Engineer: The target is a phage tail fiber protein from Nocardiopsis, possibly just one domain of it: MTNFVADFFDPMLDTGAETAVSASLHTSLPDSRGSAEVDGGAYSRQSVTWSDASGGTLTASSGVTFSVPSDTTVSHIGFWGSGGTWKGSARLNEPQPFPSSGTLTIDPLTISLENAE

The starting binder is a 118-residue nanobody: QVQLVEYGGGSVQAGGYLRLSCVASGSISDIGRMGWYRQAPGKERELVASIFIDNIKTYADSVKGRFTISRDNAKNTVYLQMNSLKPEDTAVYYCAAAEKGSLEFGYWGQGTQVTVSS

This is the structural model for those sequences.
């Protein structure tokens, strides 16, 4: 259990953000290599830039929009470095099913660091 | 028990616009995703757009760039702004809501007719 004030995390978030330059969608919890990425159709990873972290939250400078193929349920968003290095994932608060192809927009896109329970 | 009521349907010429709204009432704290489906005569019902809170939005390819979904949580209302309407958008539009964590929409409105004439 930790009990830091929220802005304690901001320098950590800003440093990590420098290395996370694109985002991906995943159909289940990815492993340490970024498994379960959406594949097919017009899907591709999307570039991300970040605003300075504030209050323990890192926010993308603009929302991100993905094309998603049919018969796909998106549960996680993933992040990658400039060399294609897996950085990690966040679970979407709600899974997003696509019985037909469509787009998924996340705006704002945020990542938070919090005290451990 | 969640009740959904749609407003704003009607007739418009191609290239026009309409704004639909859906007011939710009842046990709304259990609601996660809300969305709009449409069903044209002889066709299967299709998901047009969905929203979770106000930051995760989806759109069918057939409407992307033309339709915008939004949500006013203080009024428990979801909107569908429909621009650049085409005759192919003619359908009954249904508001739908899913319980938190559910992949399926379990609550449905009665539907509102949208007719786009060429």
């Amino acid at each position: 259990m930790t009990n830091f004030v929220a802005d304690f995390f901001d320098p950590m978030l800003d440093t990590g953000a420098e290395t996370a330059v694109s985002a991906s969608l995943h159909t289940s919890l990815p492993d340490s290599r970024g498994s379960a990425e959406v594949d097919g159709g017009a899907y591709s990873r999307q570039s991300v830039t970040w605003s300075d972290a504030s209050g323990g939250t890192l926010t993308a400078s603009s929302g991100v929009t993905f094309s998603v193929p049919s018969d796909t349920t998106v549960s996680h968003i993933g992040f990658w470095g400039s060399g294609g290095t897996w950085k990690g994932s966040a679970r979407l608060n709600e899974p997003q099913p696509f019985p037909s192809s469509g787009t998924l927009t996340i705006d704002p896109l945020t990542i938070s660091l919090e005290n451990a329970e | 028990q969640v009740q959904l009521v749609e407003y704003g349907g009607g007739s418009v010429q191609a290239g026009g616009y309409l704004r639909l709204s859906c007011v939710a009432s009842g046990s709304i704290s259990d609601i996660g995703r809300m969305g709009w489906y449409r069903q044209a005569p002889g066709k299967e019902r299709e998901l047009v757009a969905s929203i979770f809170i106000d930051n995760i939005k989806t759109y069918a390819d057939s409407v992307k760039g033309r339709f915008t979904i939004s949500r006013d949580n203080a009024k428990n209302t979801v909107y569908l702004q429909m621009n650049s309407l085409k005759p192919e958008d003619t359908a009954v539009y249904y508001c739908a809501a899913a319980e938190k964590g559910s992949l399926e929409f379990g609550y449905w409105g009665q539907g509102t007719q949208v007719t786009v004439s060429s």

Where do they meet?

Analyst: Along the target's strands and loops from about Asn93 to Pro108. The binder's CDR2 pairs backbone to backbone with target Thr103, Thr105 and Asp107, while CDR1 and CDR3 lie near Glu94, Pro95 and Pro97. Numbering is sequential along each chain, not by an antibody scheme. All structures and effects on binding here are computed, not measured.

Engineer: The first round puts valine in place of Tyr59, in CDR2. How does it rank against the start?

Analyst: Above it in predicted binding, so it becomes the baseline, the best design so far. The backbone hydrogen bond to target Thr103 stays, and binder Asp61 now rests against target Gly102. Valine favors extended strands, which may suit this pairing.

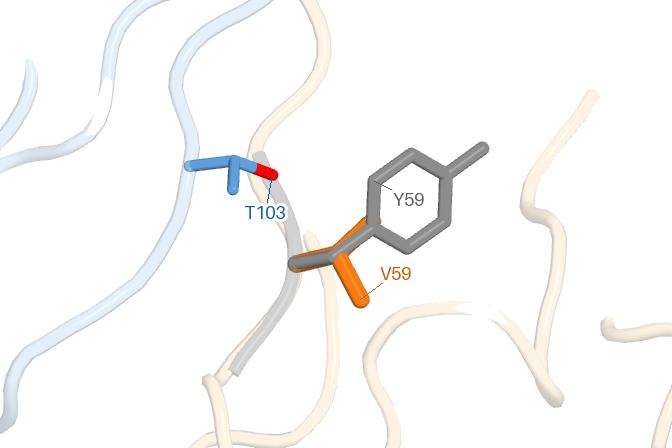
Valine in place of binder Tyr59 beside target Thr103, with the old side chain gray, the new one orange and target residues blue. Only one of the repeated predictions is pictured each time, with dashes for its possible hydrogen bonds; the text counts only contacts that most of the models share.

Engineer: What does leucine in place of Arg33, in CDR1, do to complex formation?

Analyst: It is predicted to be strongly disfavored. Arginine lies against target Pro97, whereas the leucine variant cannot be placed reliably on the target. Hydrophobic character alone seems insufficient beside this proline.

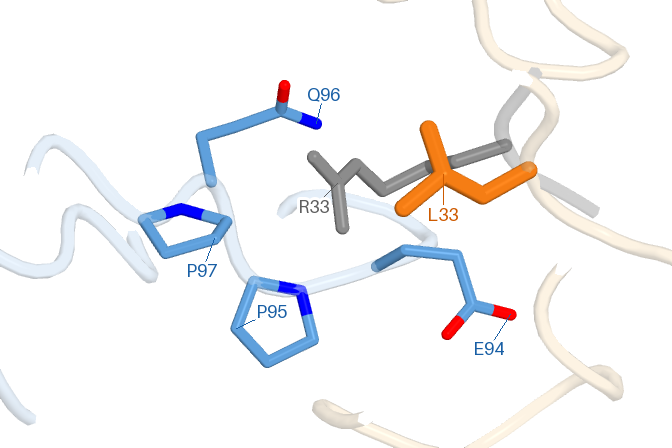
Leucine in place of binder Arg33, with target Glu94 through Pro97.

Engineer: Is tyrosine in place of Arg33, with alanine in place of Val59, an upgrade?

Analyst: No, it's a large predicted downgrade. Tyrosine only grazes target Glu94 and Pro97, while alanine keeps the backbone bond to Thr103. Binder Phe52 and Ile56 also shift their contacts. With two substitutions, the loss can't be assigned to either.

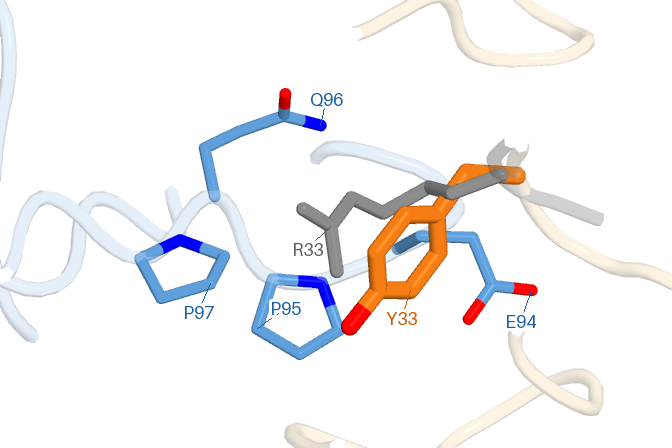
Tyrosine in place of binder Arg33, with target Glu94 through Pro97.

Engineer: With lysine in place of Arg33, does the binder attach better?

Analyst: No, it is expected to attach far less well. Lysine keeps the positive charge but only brushes target Pro95, Gln96 and Pro97. Arginine's flat guanidinium group, with its several hydrogen bond donors, probably matters beyond its charge.

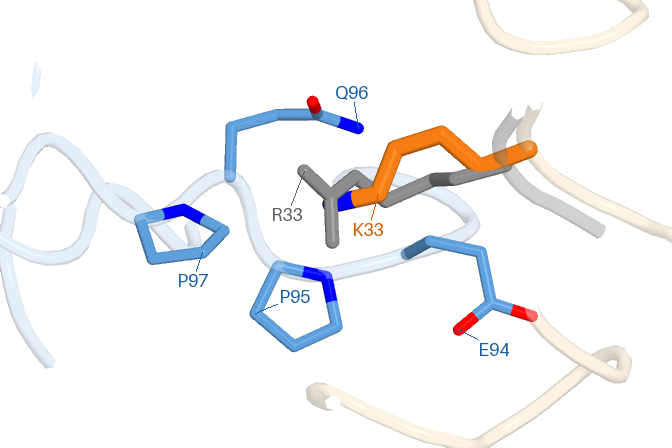
Lysine in place of binder Arg33, with target Glu94 through Pro97.

Engineer: What's the likely effect of tyrosine in place of Lys57 and aspartate in place of Thr58?

Analyst: A large predicted loss. In the baseline, these CDR2 residues supply a backbone bond to target Thr105 and packing against Phe98. The variant has no dependable placement. A carboxylate beside an aromatic ring could be costly, but neither substitution is tested alone.

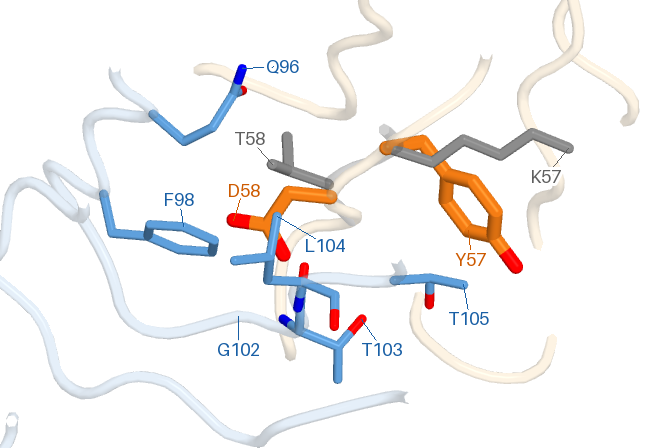
Tyrosine and aspartate in place of binder Lys57 and Thr58, laid onto the baseline's pose near target Phe98 and Thr105.

Engineer: If the binder carries arginine in place of Asn55 and leucine in place of Ile56, both in CDR2, does binding strengthen?

Analyst: No, predicted binding stays about the same, so neither is kept. Asn55 only skims target Thr105 and Asp107 in this baseline. Arginine hydrogen bonds to Asn93, Thr110 and the backbones of Asp107 and Pro108. Leucine keeps the Gln96 contact and adds Ile106. The richer contacts bring no evident benefit.

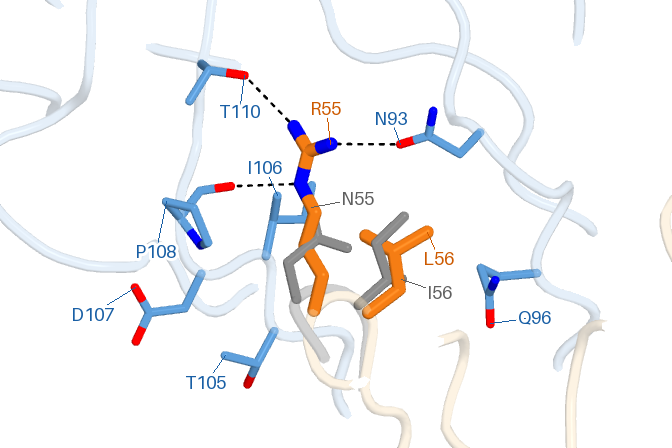
Arginine and leucine in place of binder Asn55 and Ile56, with target Asn93, Gln96, Ile106, Asp107, Pro108 and Thr110.

Engineer: Where does tryptophan in place of Arg33 rank?

Analyst: Far below the baseline in predicted binding. Aromatic rings often stack on proline, but this one hardly reaches target Pro97, where arginine sits snugly. A new contact between binder Ile56 and target Leu104 doesn't make up for it. Bulk apparently cannot replace arginine's shape and polar tip.

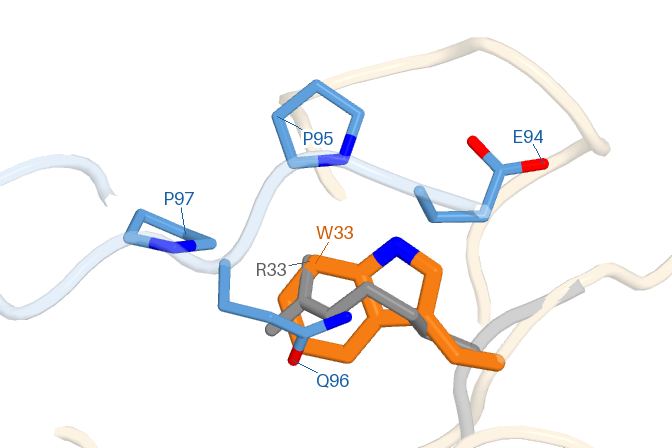
Tryptophan in place of binder Arg33, with target Glu94 through Pro97.

Engineer: How does glutamate in place of Gly101, in CDR3, affect complex formation?

Analyst: It is predicted to be essentially unaffected, and glycine stays. Glutamate keeps the backbone hydrogen bond to target Glu94 and adds a salt bridge with Arg91. It also sits near Glu94's negative charge, so attraction and repulsion may cancel.

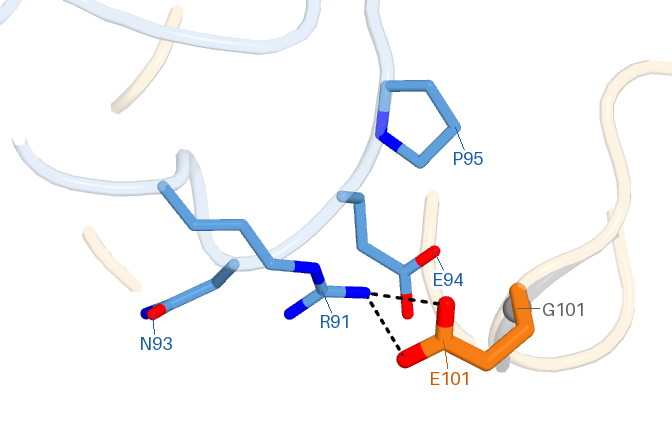
Glutamate in place of binder Gly101, with target Arg91 and Glu94.

Engineer: Is threonine in place of Ile56 an upgrade?

Analyst: Yes, it's a predicted upgrade and the new baseline. Threonine still lies against target Gln96. Binder Ser102 gains a backbone hydrogen bond to target Glu94, though Asp61 loses its contact with target Gly102. A smaller, more polar side chain may let CDR2 settle more comfortably.

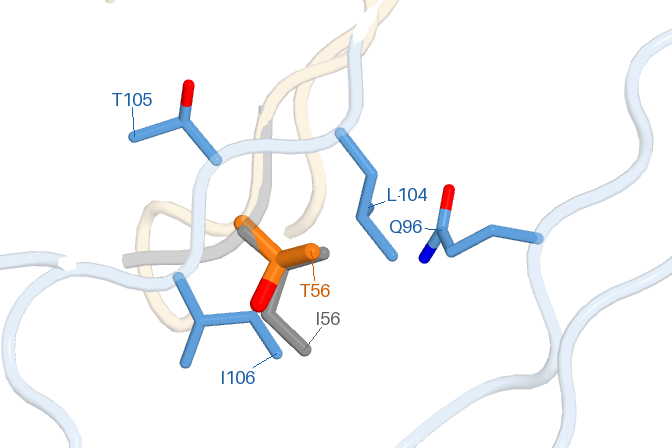
Threonine in place of binder Ile56, with target Gln96, Leu104, Thr105 and Ile106.

Engineer: Does the binder attach better with arginine in place of Val59 and glutamine in place of Gly101?

Analyst: No, far less well by prediction. The original residues make backbone hydrogen bonds to target Thr103 and Glu94, respectively, but the variant's position on the target is uncertain. Since glutamate is tolerated at 101, Arg59 is the likelier cause, though that is only an inference.

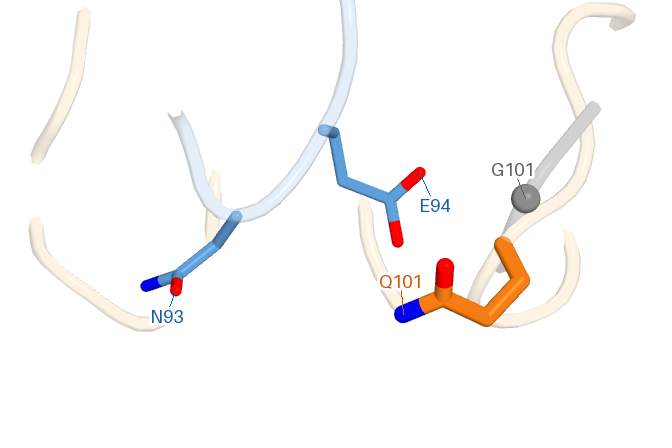
Glutamine in place of binder Gly101, with target Asn93 and Glu94.

Engineer: What should we expect from isoleucine in place of Phe52, in CDR2, plus glutamate in place of Gly101?

Analyst: A predicted gain, and both join the baseline. Phenylalanine touches target Asn93 and Glu94, isoleucine only Glu94. Glu101 again bridges to Arg91 while sitting near Glu94. Binder Thr56 loosens from target Gln96, and Ser102 loses its bond to Glu94. Glutamate alone was neutral on an earlier baseline, which hints at isoleucine or the combination without settling it.

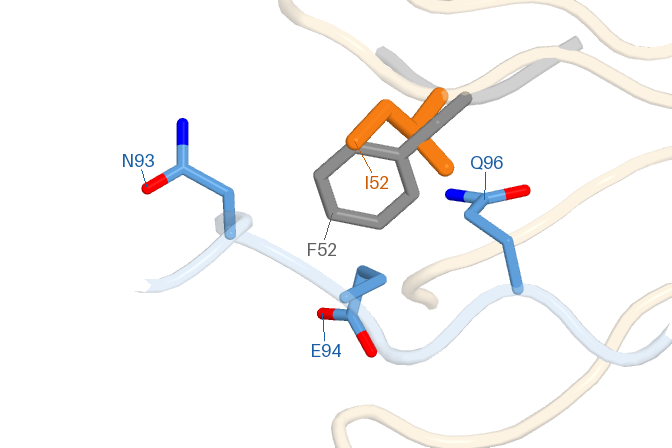
Isoleucine in place of binder Phe52, with target Asn93, Glu94 and Gln96.

Engineer: Would arginine in place of Asn55, with leucine in place of Thr56, strengthen binding now?

Analyst: No, it is predicted to weaken sharply. Asn55 bonds to the backbone of target Asp107; arginine engages both Asp107 and Pro108. Leucine presses on Leu92 and Gln96, where threonine makes only light contact. Meanwhile binder Arg33, Leu47 and Asp54 lose contacts with target Glu94, Pro99 and Asn93, respectively. These same residues were neutral against an earlier baseline, so context matters.

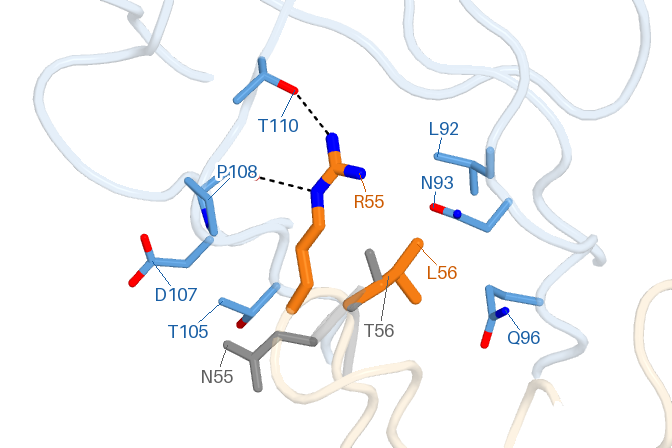
Arginine and leucine in place of binder Asn55 and Thr56, with target Leu92, Gln96, Asp107 and Pro108.

Engineer: How does glutamine in place of Thr56 compare with the baseline?

Analyst: It ranks far lower in predicted binding. Reaching further than threonine, it meets target Leu92 and Gln96 and bonds to the backbones of Asn93 and Glu94. However, binder Asp54 loses its bond to Asn93, and Asn55 changes how it holds target Asp107. A longer side chain seems to disturb its neighbors, even when polar.

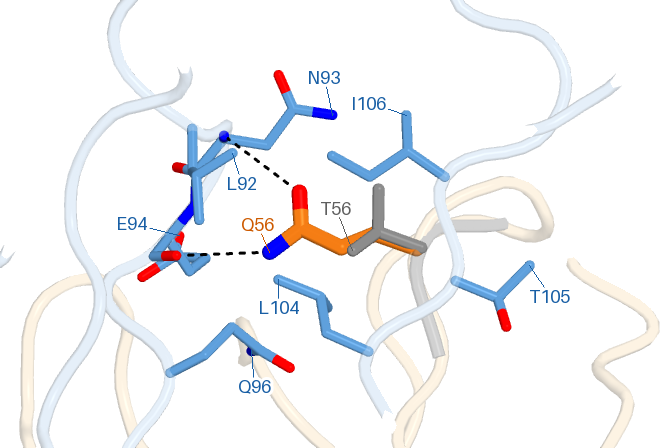
Glutamine in place of binder Thr56, with target Leu92, Asn93, Glu94 and Gln96.

Engineer: What happens to complex formation with serine in place of Gly32, in CDR1?

Analyst: It is predicted to be heavily disfavored. Glycine hardly touches target Glu94. Serine settles against it, and binder Arg33 loses its own contact there. Even a small side chain may compete with arginine for that space.

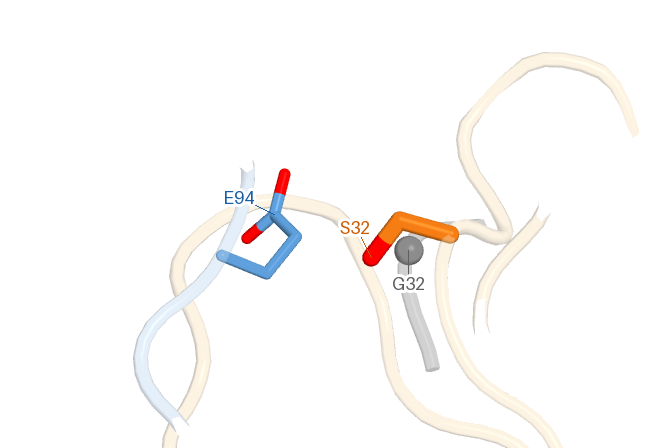
Serine in place of binder Gly32, with target Glu94.

Engineer: Is tyrosine in place of Glu101 an upgrade?

Analyst: No, it's predicted to be a sideways move, so glutamate stays. The salt bridge to target Arg91 and the repulsion from Glu94 both disappear, while the backbone bond to Glu94 remains. That bond may matter more than the side chain.

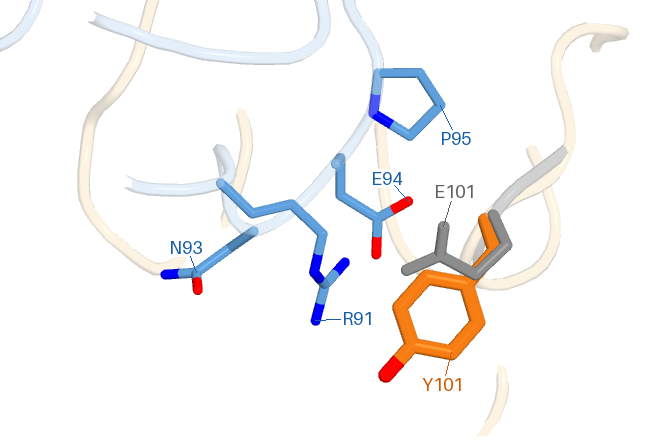
Tyrosine in place of binder Glu101, with target Arg91 and Glu94.

Engineer: With valine in place of Gly32, does the binder attach better?

Analyst: No, it is expected to attach less well. Like serine, valine fills in against target Glu94, and binder Arg33 loses contact with both Glu94 and Pro97. That fits the idea that glycine leaves arginine room. The contacts don't explain why valine costs less than serine.

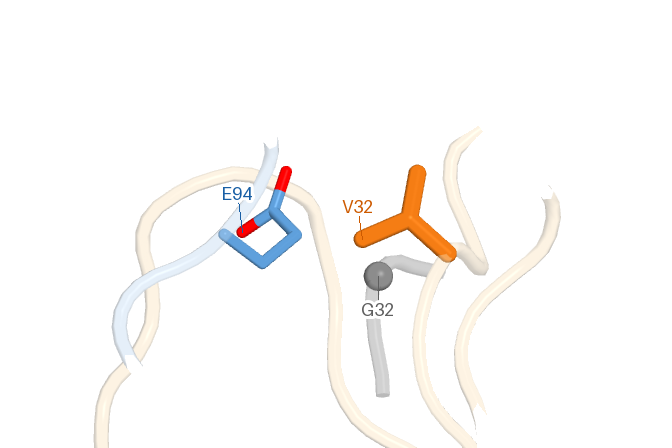
Valine in place of binder Gly32, with target Glu94.

Engineer: What's the likely effect of isoleucine in place of Thr56 and threonine in place of Val59?

Analyst: A large loss in predicted binding. Isoleucine turns a light touch into close contact with target Leu92, Gln96, Leu104 and Ile106, and Thr59 keeps the backbone bond to Thr103. But binder Leu47 leaves target Pro99, and Asn55 loses its bond to Asp107. Crowding at 56 would fit earlier rounds, though Thr59 may contribute.

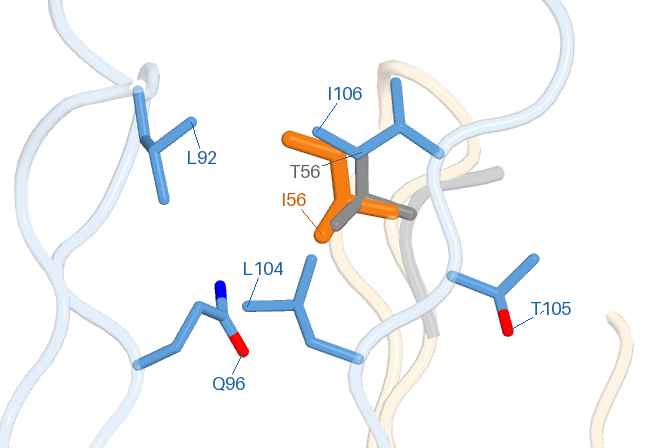
Isoleucine in place of binder Thr56, with target Leu92, Gln96, Leu104 and Ile106.

Engineer: If the binder carries histidine in place of Lys100, in CDR3, does binding get stronger?

Analyst: No, it is predicted to stay about the same, and lysine remains. Lysine only grazes target Glu94, whereas histidine lies against it and forms a hydrogen bond. Such a bond may merely replace one with water.

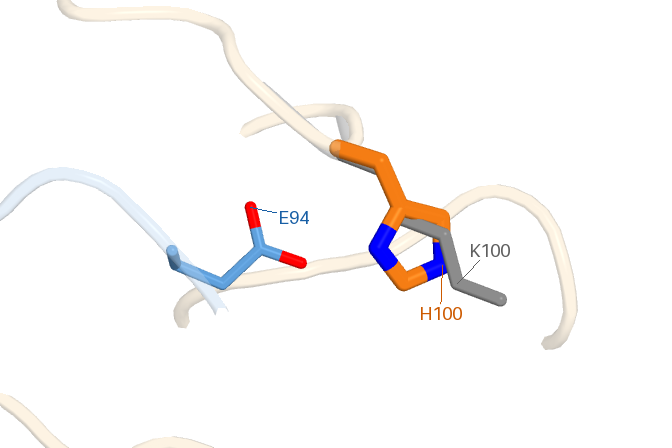
Histidine in place of binder Lys100, with target Glu94.

Engineer: Which design comes out best overall?

Analyst: The one carrying Ile52, Thr56, Val59 and Glu101: QVQLVEYGGGSVQAGGYLRLSCVASGSISDIGRMGWYRQAPGKERELVASIIIDNTKTVADSVKGRFTISRDNAKNTVYLQMNSLKPEDTAVYYCAAAEKESLEFGYWGQGTQVTVSS

Its predicted binding is far better than the start's, and its modelled interface is confident.

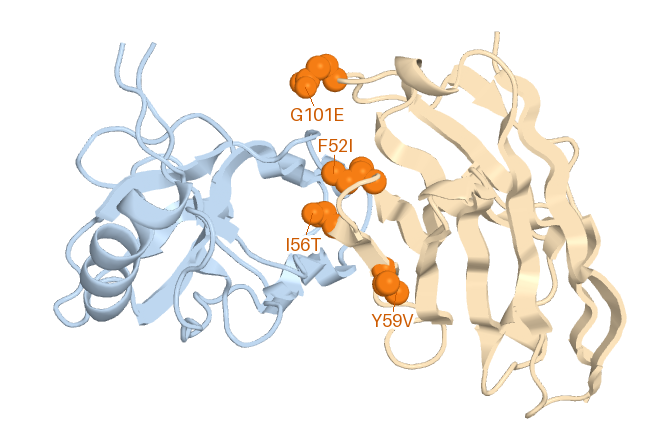
The whole final complex, with the target pale blue, the binder pale orange and side chains that differ from the start as orange spheres.

Engineer: So what does this target want from a binder?

Analyst: The predictions favor backbone pairing along its strand: binder Lys57 with target Thr105, Val59 with Thr103, and framework Asp61 with Ser101. Binder Thr58 covers target Gln96 and Phe98, while Asp54 and Asn55 hydrogen bond to Asn93 and Asp107.

They strongly favor arginine at binder position 33, lying on target Glu94 and Pro97 and bonding to the backbone of Pro95, with glycine at 32 beside it. Compact, branched side chains suit CDR2: threonine at 56, valine at 59 and, at least alongside Glu101, isoleucine at 52. Positions 100 and 101 look more forgiving, with the backbone at 101 holding target Glu94.

They disfavor replacing Arg33, adding a side chain at 32 or enlarging Thr56. Extra contacts at one position often accompany losses elsewhere, so they are a poor guide to predicted binding.